# Mutations at a minibinder's interface with a penicillinase repressor

The target was a penicillinase repressor from the PVC group.

Target sequence: MAKKNIELTEGEWAIIQAVWENEPCAAPTVQEQIENRKNWSYSTVKTMMDRMVTKGLLATERIRNLILYRSAITRRQAQKGEITRAIKRAFDGALTPMMQFLLNNNKLSQKQLTELESLIKSKKKKLNVNR

Starting minibinder: MSDEKEEEAIKILIEFAISILNLLERIANSDDVGDTSEFEEEIEELEEIDEELAKIIKKTSNPELNRIYRRLERVKQELLESIEEEEQ

Here is the predicted structure of the unmutated complex.
């Protein structure tokens, strides 16, 4: 099982929740279910779902003229990604006040600040797996 | 307030922040988030740094340092809670 963090956008969350509730389902079913909360066209929903297939979040099965979608990830996998993202954002919030304090209070030399910033940048890059 | 105590607190605060980053990186790349035994050594080290930092921050009586420490400690707590949640 892949261990990369699955980070869903708000729109992807809306779609995959509809898929989990209706799978296997066609794109119109998803569009109908999310329409009361979002004003998205069928083409927008279909484009997003096909993009999610490319990303490995959904899978398709073709039956004659119909394309049916299923989720390719579990709720647990999606929850892990959201928890990791929330913790990462909380840490960035704590790290920023820490750096501001260090700069404002002249507690570290310029060399020490540069070294700390470089280390933090390196760790944040590693947390961004593919960037 | 002594600059020596604040300098020591800042060094340990940085260690705390880096230790949290390391654990978060391990969780992000882990095969099994719910298996806390995989992270036991990192968790123990993090708790030791937390305990040491709490002692030195108390001696500084610096409200800004204490506020930064509490923000980091909250992140640590959320991280530990997330890896201890298990489903059957």
């Amino acid at each position: 099982m892949a261990k990369k963090n699955i980070e869903l956008t708000e729109g992807e969350w809306a779609i995959i929740q509809a898929v989990w509730e209706n799978e296997p389902c066609a794109a119109p079913t998803v569009q109908e279910q999310i329409e009361n909360r979002k004003n998205w066209s069928y083409s927008t929903v279909k484009t997003m779902m096909d993009r999610m297939v490319t990303k490995g979040l959904l899978a398709t099965e073709r039956i004659r003229n119909l394309i049916l979608y299923r989720s390719a990830i579990t709720r647990r996998q999606a929850q892990k990604g959201e928890i990791t993202r929330a913790i990462k954002r909380a840490f960035d919030g704590a790290l920023t006040p820490m750096m501001q304090f260090l700069l404002n209070n002249n507690k570290l030399s310029q060399k020490q600040l540069t070294e700390l910033e470089s280390l933090i940048k390196s760790k944040k890059k590693k947390l961004n797996v593919n960037r | 307030m002594s600059d020596e105590k604040e300098e020591e607190a800042i060094k340990i605060l940085i260690e705390f922040a880096i230790s949290i980053l390391n654990l978060l990186e391990r969780i992000a790349n882990s095969d099994d988030v719910g298996d806390t035994s995989e992270f036991e050594e990192e968790i123990e080290e993090l708790e030791e740094i937390d305990e040491e930092l709490a002692k030195i921050i108390k001696k500084t009586s610096n409200p800004e340092l204490n506020r930064i420490y509490r923000r980091l400690e909250r992140v640590k707590q959320e991280l530990l809670e997330s890896i201890e949640e298990e489903e059957q």

All structures and effects described here came from computational predictions of the interface, not from measurements.

## Helices 1 and 3 and their neighbours

The first design combined N29S and S30T. Binder Asn29 had no stable contact, while loop residue Ser30 formed a backbone hydrogen bond with target Lys80. The pair gave no predicted change in binding, and the starting design remained the current lead. Ser29 grazed target Lys3, and Thr30 kept the bond, as backbone interactions often allow.

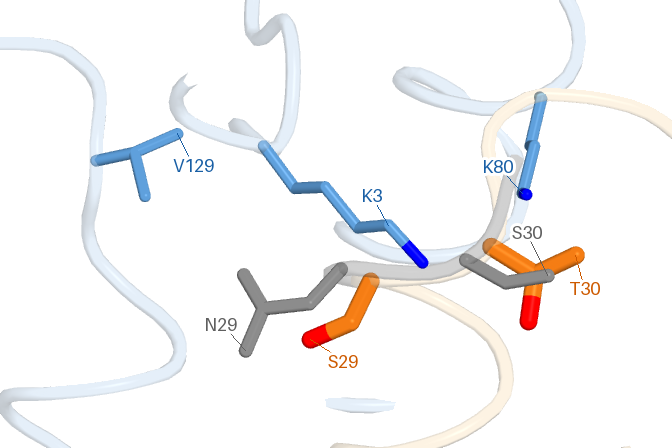
N29S and S30T near target Lys3 and Lys80, with old side chains gray, new ones orange and target residues blue. The close-ups each come from a single predicted structure, whose polar contacts are dashed; the text counts only contacts that most of the models share.

V75R and S82K altered helix 3, where Val75 lay against target Ala90 and Phe91 and Ser82 brushed Ile83 and Ile87. This variant was predicted to bind far less tightly than the current lead. No reliable pose emerged; either long, charged side chain may have suited this nonpolar surface poorly.

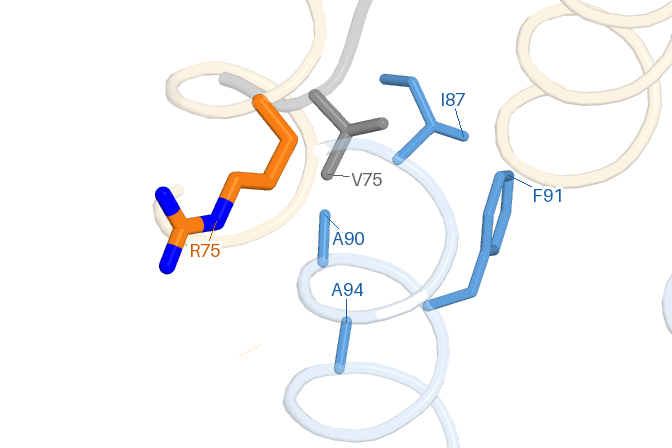
V75R beside target Ala90 and Phe91.

I10W and L79Q replaced Ile10 of helix 1, which contacted target Phe101, Leu102 and Lys107, and Leu79 of helix 3, which contacted Ile87. Against the current lead, predicted binding was much weaker. The binder could not be placed confidently, perhaps through tryptophan's bulk or glutamine's polarity.

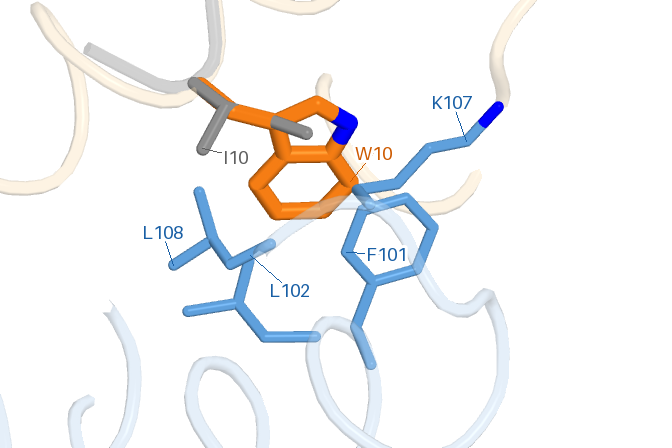
I10W laid onto the earlier pose, near target Phe101, Leu102 and Lys107.

I20L and R71K changed Ile20, which touched target Phe91, and Arg71, which rested on Ala94 and Pro97. Together they left predicted binding essentially unchanged. Leu20 only skimmed Phe91, while Lys71 kept both contacts, probably because lysine shares arginine's long, flexible stem.

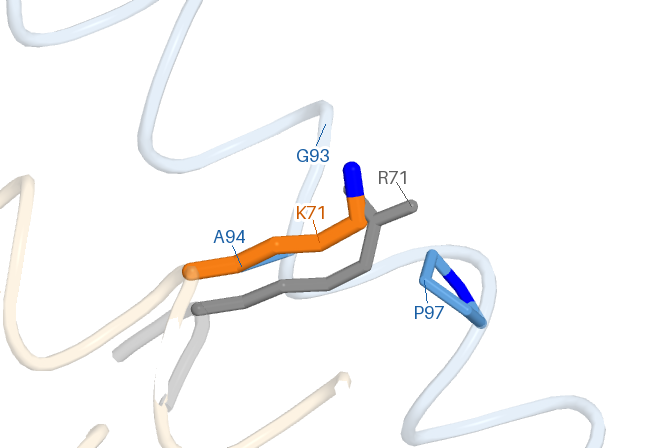
R71K beside target Ala94 and Pro97.

I20L was next paired with L46V, at a helix 2 position without stable target contact. The modelled complex was about as tight as the current lead's. Neither new residue engaged the target, although binder Glu78 now met Ile87. The contact between position 20 and Phe91 appeared dispensable.

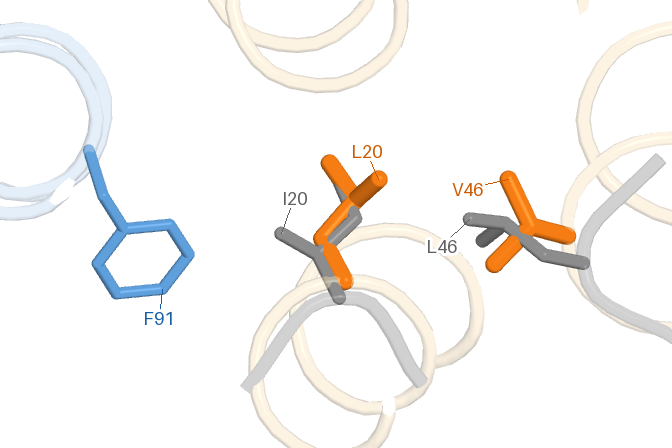
I20L and L46V, with target Phe91.

V75I enlarged the valine facing target Ala90 and Phe91, while E87V changed a loop residue lacking stable contacts. The variant was expected to bind far more weakly than the current lead. Its pose was unresolved. Even one extra methyl group may have crowded position 75, but E87V could also have been responsible.

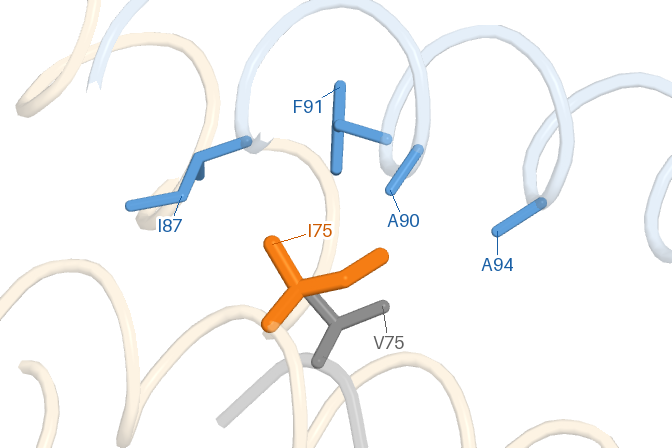
V75I beside target Ala90 and Phe91.

L72S and L79I replaced the helix 3 leucines that met target Phe91 and Ala94, and Ile87, respectively. The prediction was a much worse binder, with no dependable pose. Serine would remove hydrophobic packing, and isoleucine's branching could alter the fit; their effects were not separated.

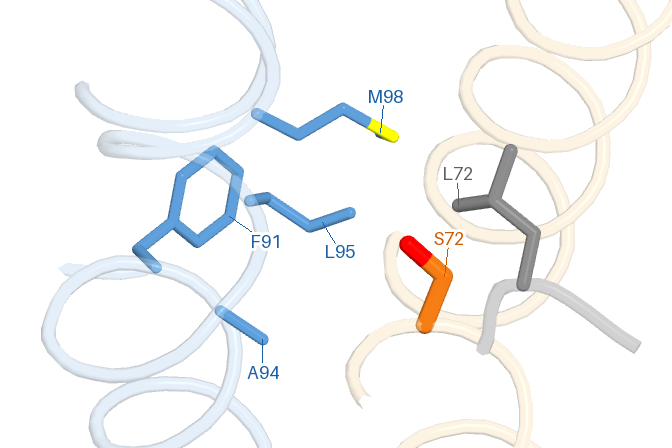
L72S near target Phe91 and Ala94.

N22G and L79A shortened Asn22 of helix 1, hydrogen-bonded to target Lys123, and the leucine on Ile87. The complex was computed to be far less tight than the current lead's, and its arrangement was uncertain. Glycine lacks a side chain for that bond and weakens helices. Every Leu79 replacement had fared badly, though always alongside another mutation.

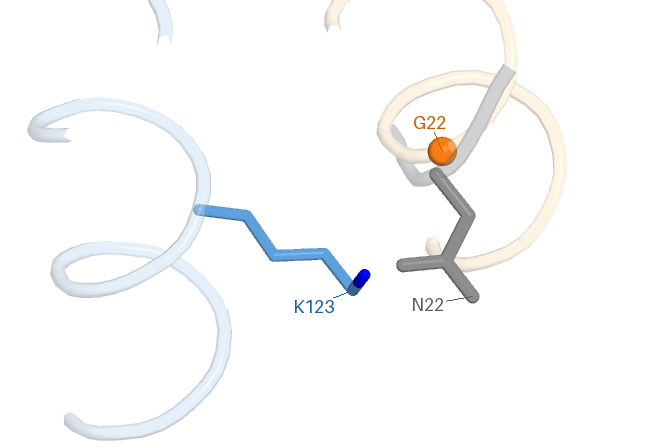
N22G beside target Lys123.

## The surface around target Phe91 and its edges

V75Y alone replaced the valine on target Ala90 and Phe91. Relative to the current lead, predicted binding weakened sharply. No convincing pose was found. Together with the arginine and isoleucine designs, this suggested little room for anything larger than valine.

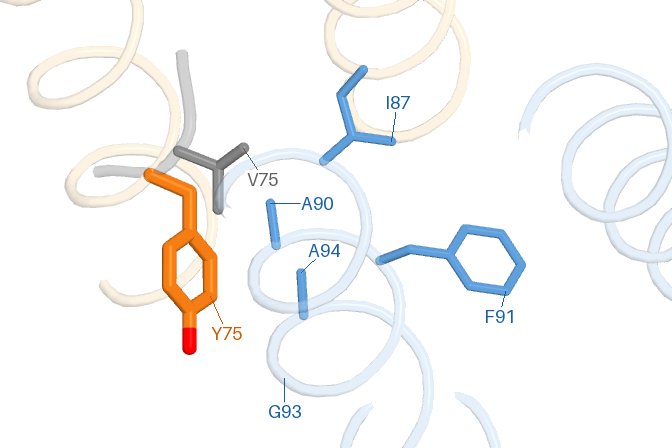
V75Y near target Ala90, Phe91 and Ala94.

R71F substituted the arginine lying across target Ala94 and Pro97. It gave a much worse predicted binder, without a trustworthy pose. Since lysine had been tolerated, the position probably needed flexibility, positive charge or both, which a rigid aromatic ring lacks.

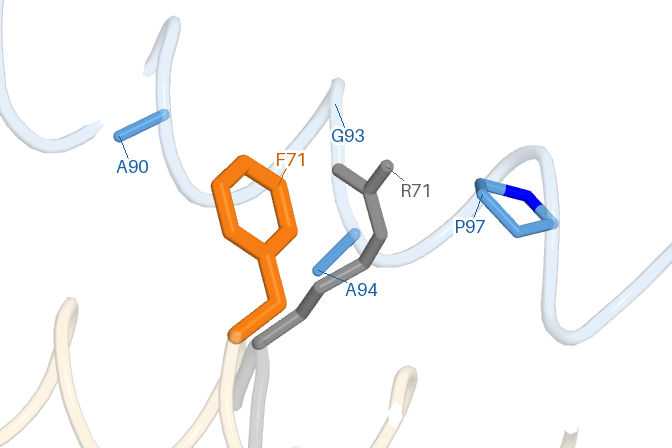
R71F beside target Gly93, Ala94 and Pro97.

A17Q changed the helix 1 alanine nestled against target Phe91 and Met98. The variant was modelled as binding far less tightly than the current lead. Its placement was unreliable, plausibly because a longer, polar side chain could not fit this close hydrophobic contact.

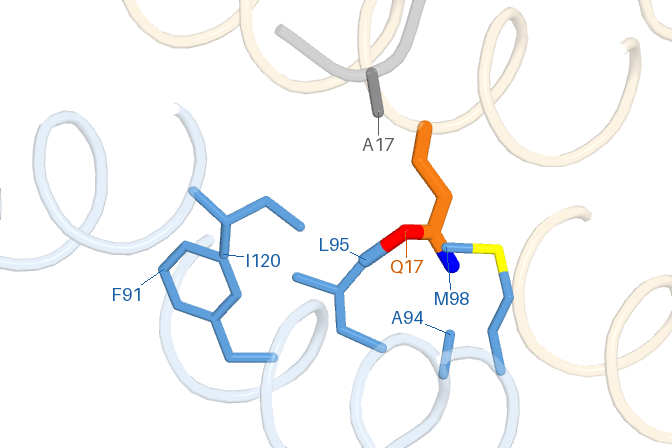
A17Q near target Phe91, Leu95 and Met98.

E25F replaced the helix 1 glutamate that lay against target Lys126 and Leu127. Compared with the current lead, expected binding was much weaker, and no pose could be assigned confidently. Phenylalanine may have forfeited a useful negative charge beside this lysine-rich stretch.

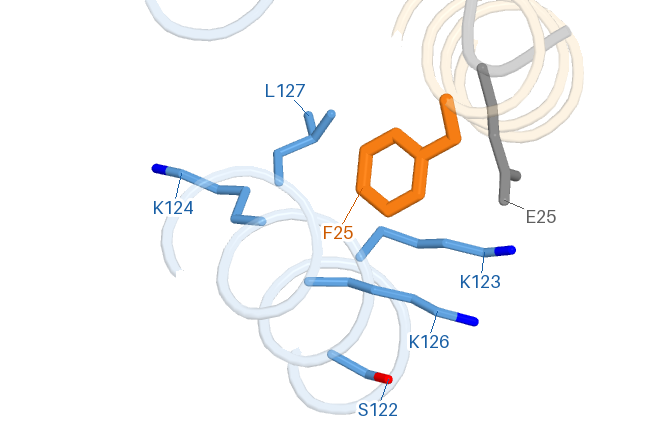
E25F near target Lys123, Lys126 and Leu127.

## The end of helix 3 and the helix 1 face

E85K reversed the charge of binder Glu85, late in helix 3, which had no stable target contact. The result was a better predicted binder, which became the current lead. The pose shifted: binder Asn29 hydrogen-bonded to target Asn130, and Arg71 reached Gly93. Lys85 itself sat near the like-charged target Arg85, so its own contacts did not explain the gain.

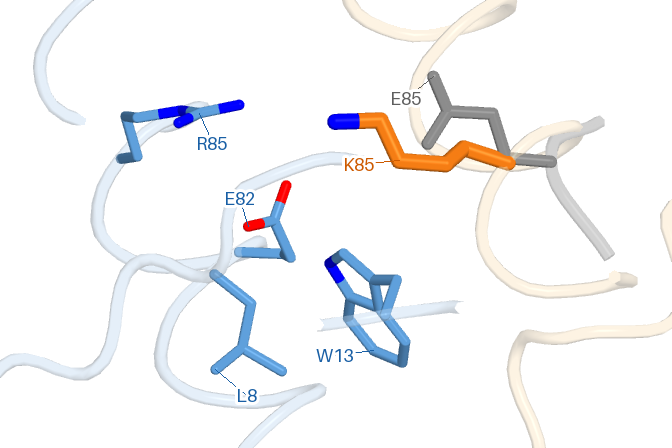
E85K near target Trp13, Glu82 and Arg85, with the old binder laid onto the new pose.

I14K and I20L were added to this lead, in which Ile14 contacted target Leu102, Leu108 and Leu116 and Ile20 had no stable partner. The complex was predicted to be far less tight than the current lead's, with no credible pose. I20L had been tolerated earlier, so a charge among the leucines was the likelier cause.

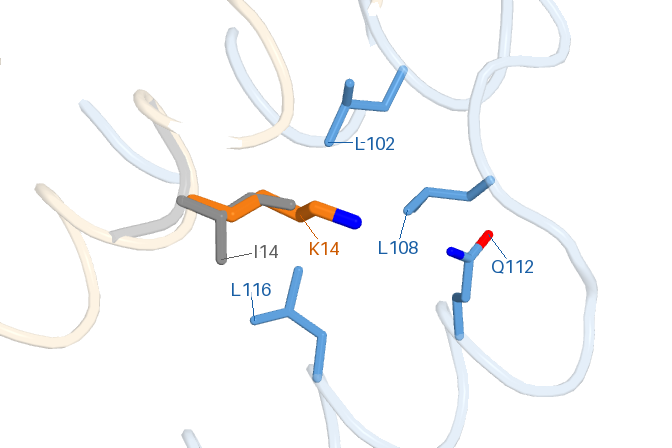
I14K among target Leu102, Leu108 and Leu116.

A28Q and E86L replaced Ala28 of helix 1, which grazed target Ile83, Leu127 and Asn130, and Glu86 of helix 3, which rested on Trp13 and Gln79. Predicted binding was tighter than the current lead's, and both mutations were carried forward. Gln28 packed against Ile83 and Leu127 and hydrogen-bonded to the latter's backbone. Leu86 kept the old partners and added Glu82. Elsewhere, binder Ser82 hydrogen-bonded to target Glu82, and Val75 gained Gly93 and Ala94, while Arg71 lost its packing on Gly93. Glutamine's reach and the removal of an acid near Glu82 may each have helped.

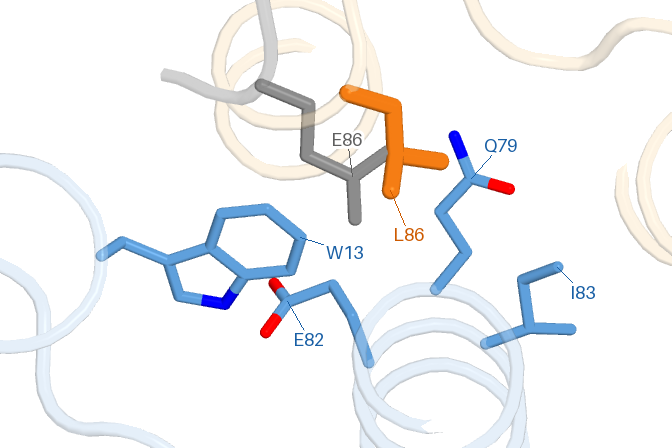
E86L beside target Trp13, Gln79 and Glu82.

E78R reversed the helix 3 charge that formed a salt bridge with target Arg89. The prediction was a worse binder. Arg78 only brushed target Ala86, Ile87 and Ala90. In the shifted pose, helix 1 gained contacts with Phe91 and Phe101 but lost others with Ile83, Ala86 and Leu95. Losing the charge pair probably contributed.

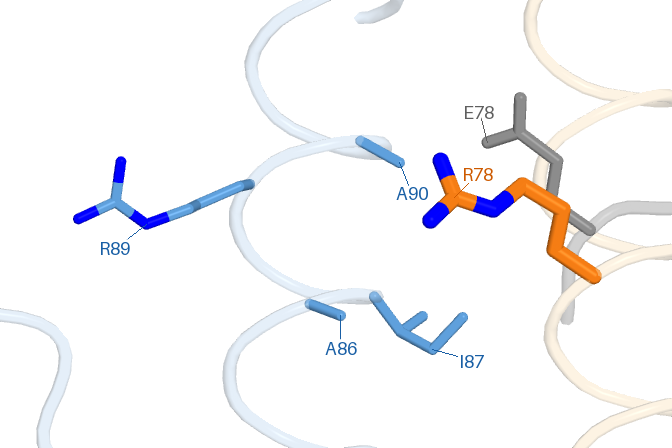
E78R near target Arg89 and Ala90.

K85G removed a lysine that, in the current lead, packed against target Glu10 and Trp13, had a backbone hydrogen bond with Gln17 and formed a salt bridge with Glu82, despite nearby Arg85. The variant was computed to bind far less tightly than that lead. Gly85 made no stable contact, and helix 1 exchanged contacts as with E78R. The lysine had apparently become an anchor, although glycine may also have loosened the helix.

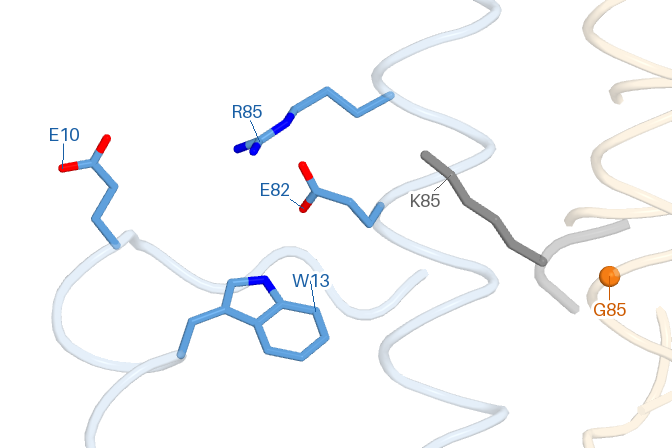
K85G near target Glu10, Trp13 and Glu82.

L72R and S82I replaced Leu72, on target Ala94, and Ser82, hydrogen-bonded to target Glu82. Against the current lead, modelled binding was much weaker. Arg72 merely grazed Met98, while Ile82 packed against Ile83 and Ala86. The pose moved, and new contacts with Leu95, Arg89 and Lys107 came at the expense of those made by binder Ala17, Leu24 and Gln28. Either the charge at position 72 or the lost hydrogen bond could have mattered.

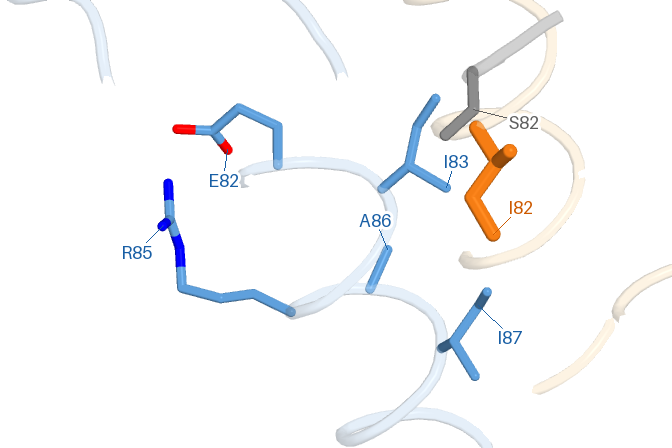
S82I near target Glu82, Ile83 and Ala86.

## The interface as a whole

The best design carried A28Q, E85K and E86L. It had a confidently modelled interface and was predicted to bind far better than the starting design.

Final sequence: MSDEKEEEAIKILIEFAISILNLLERIQNSDDVGDTSEFEEEIEELEEIDEELAKIIKKTSNPELNRIYRRLERVKQELLESIEKLEQ

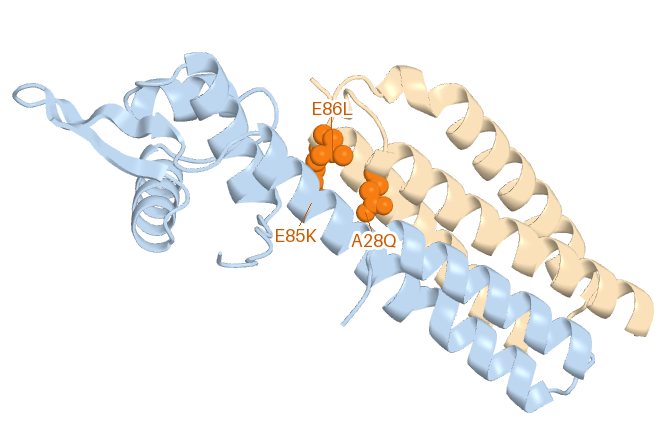
The final complex, with the target pale blue, the binder pale orange and the mutated side chains as orange spheres.

The predictions favored a close-fitting hydrophobic core. On helix 1, binder Leu13, Ile14, Ala17, Ile18, Leu21 and Leu24 covered the target surface that includes Ile87, Phe91, Leu95, Met98, Leu102, Leu116 and Leu119. On helix 3, Ile68, Leu72 and Val75 met the stretch from Ala90 to Phe101. Small side chains were preferred at 17 and 75, and a flexible, basic one at 71, whereas position 20 tolerated leucine.

Around this core, the models favored acids at binder positions 25 and 78, facing target Lys123 and Arg89, and hydrogen-bonding side chains at 22, 28 and 82. Lysine at 85 and leucine at 86 extended the interface to target Trp13 and Glu82, though the benefits of Gln28 and Leu86 were seen only together. The predictions argued against adding bulk or charge to the core, placing aromatic rings at 25 or 71, reversing the charge at 78 and stripping the side chain from 85.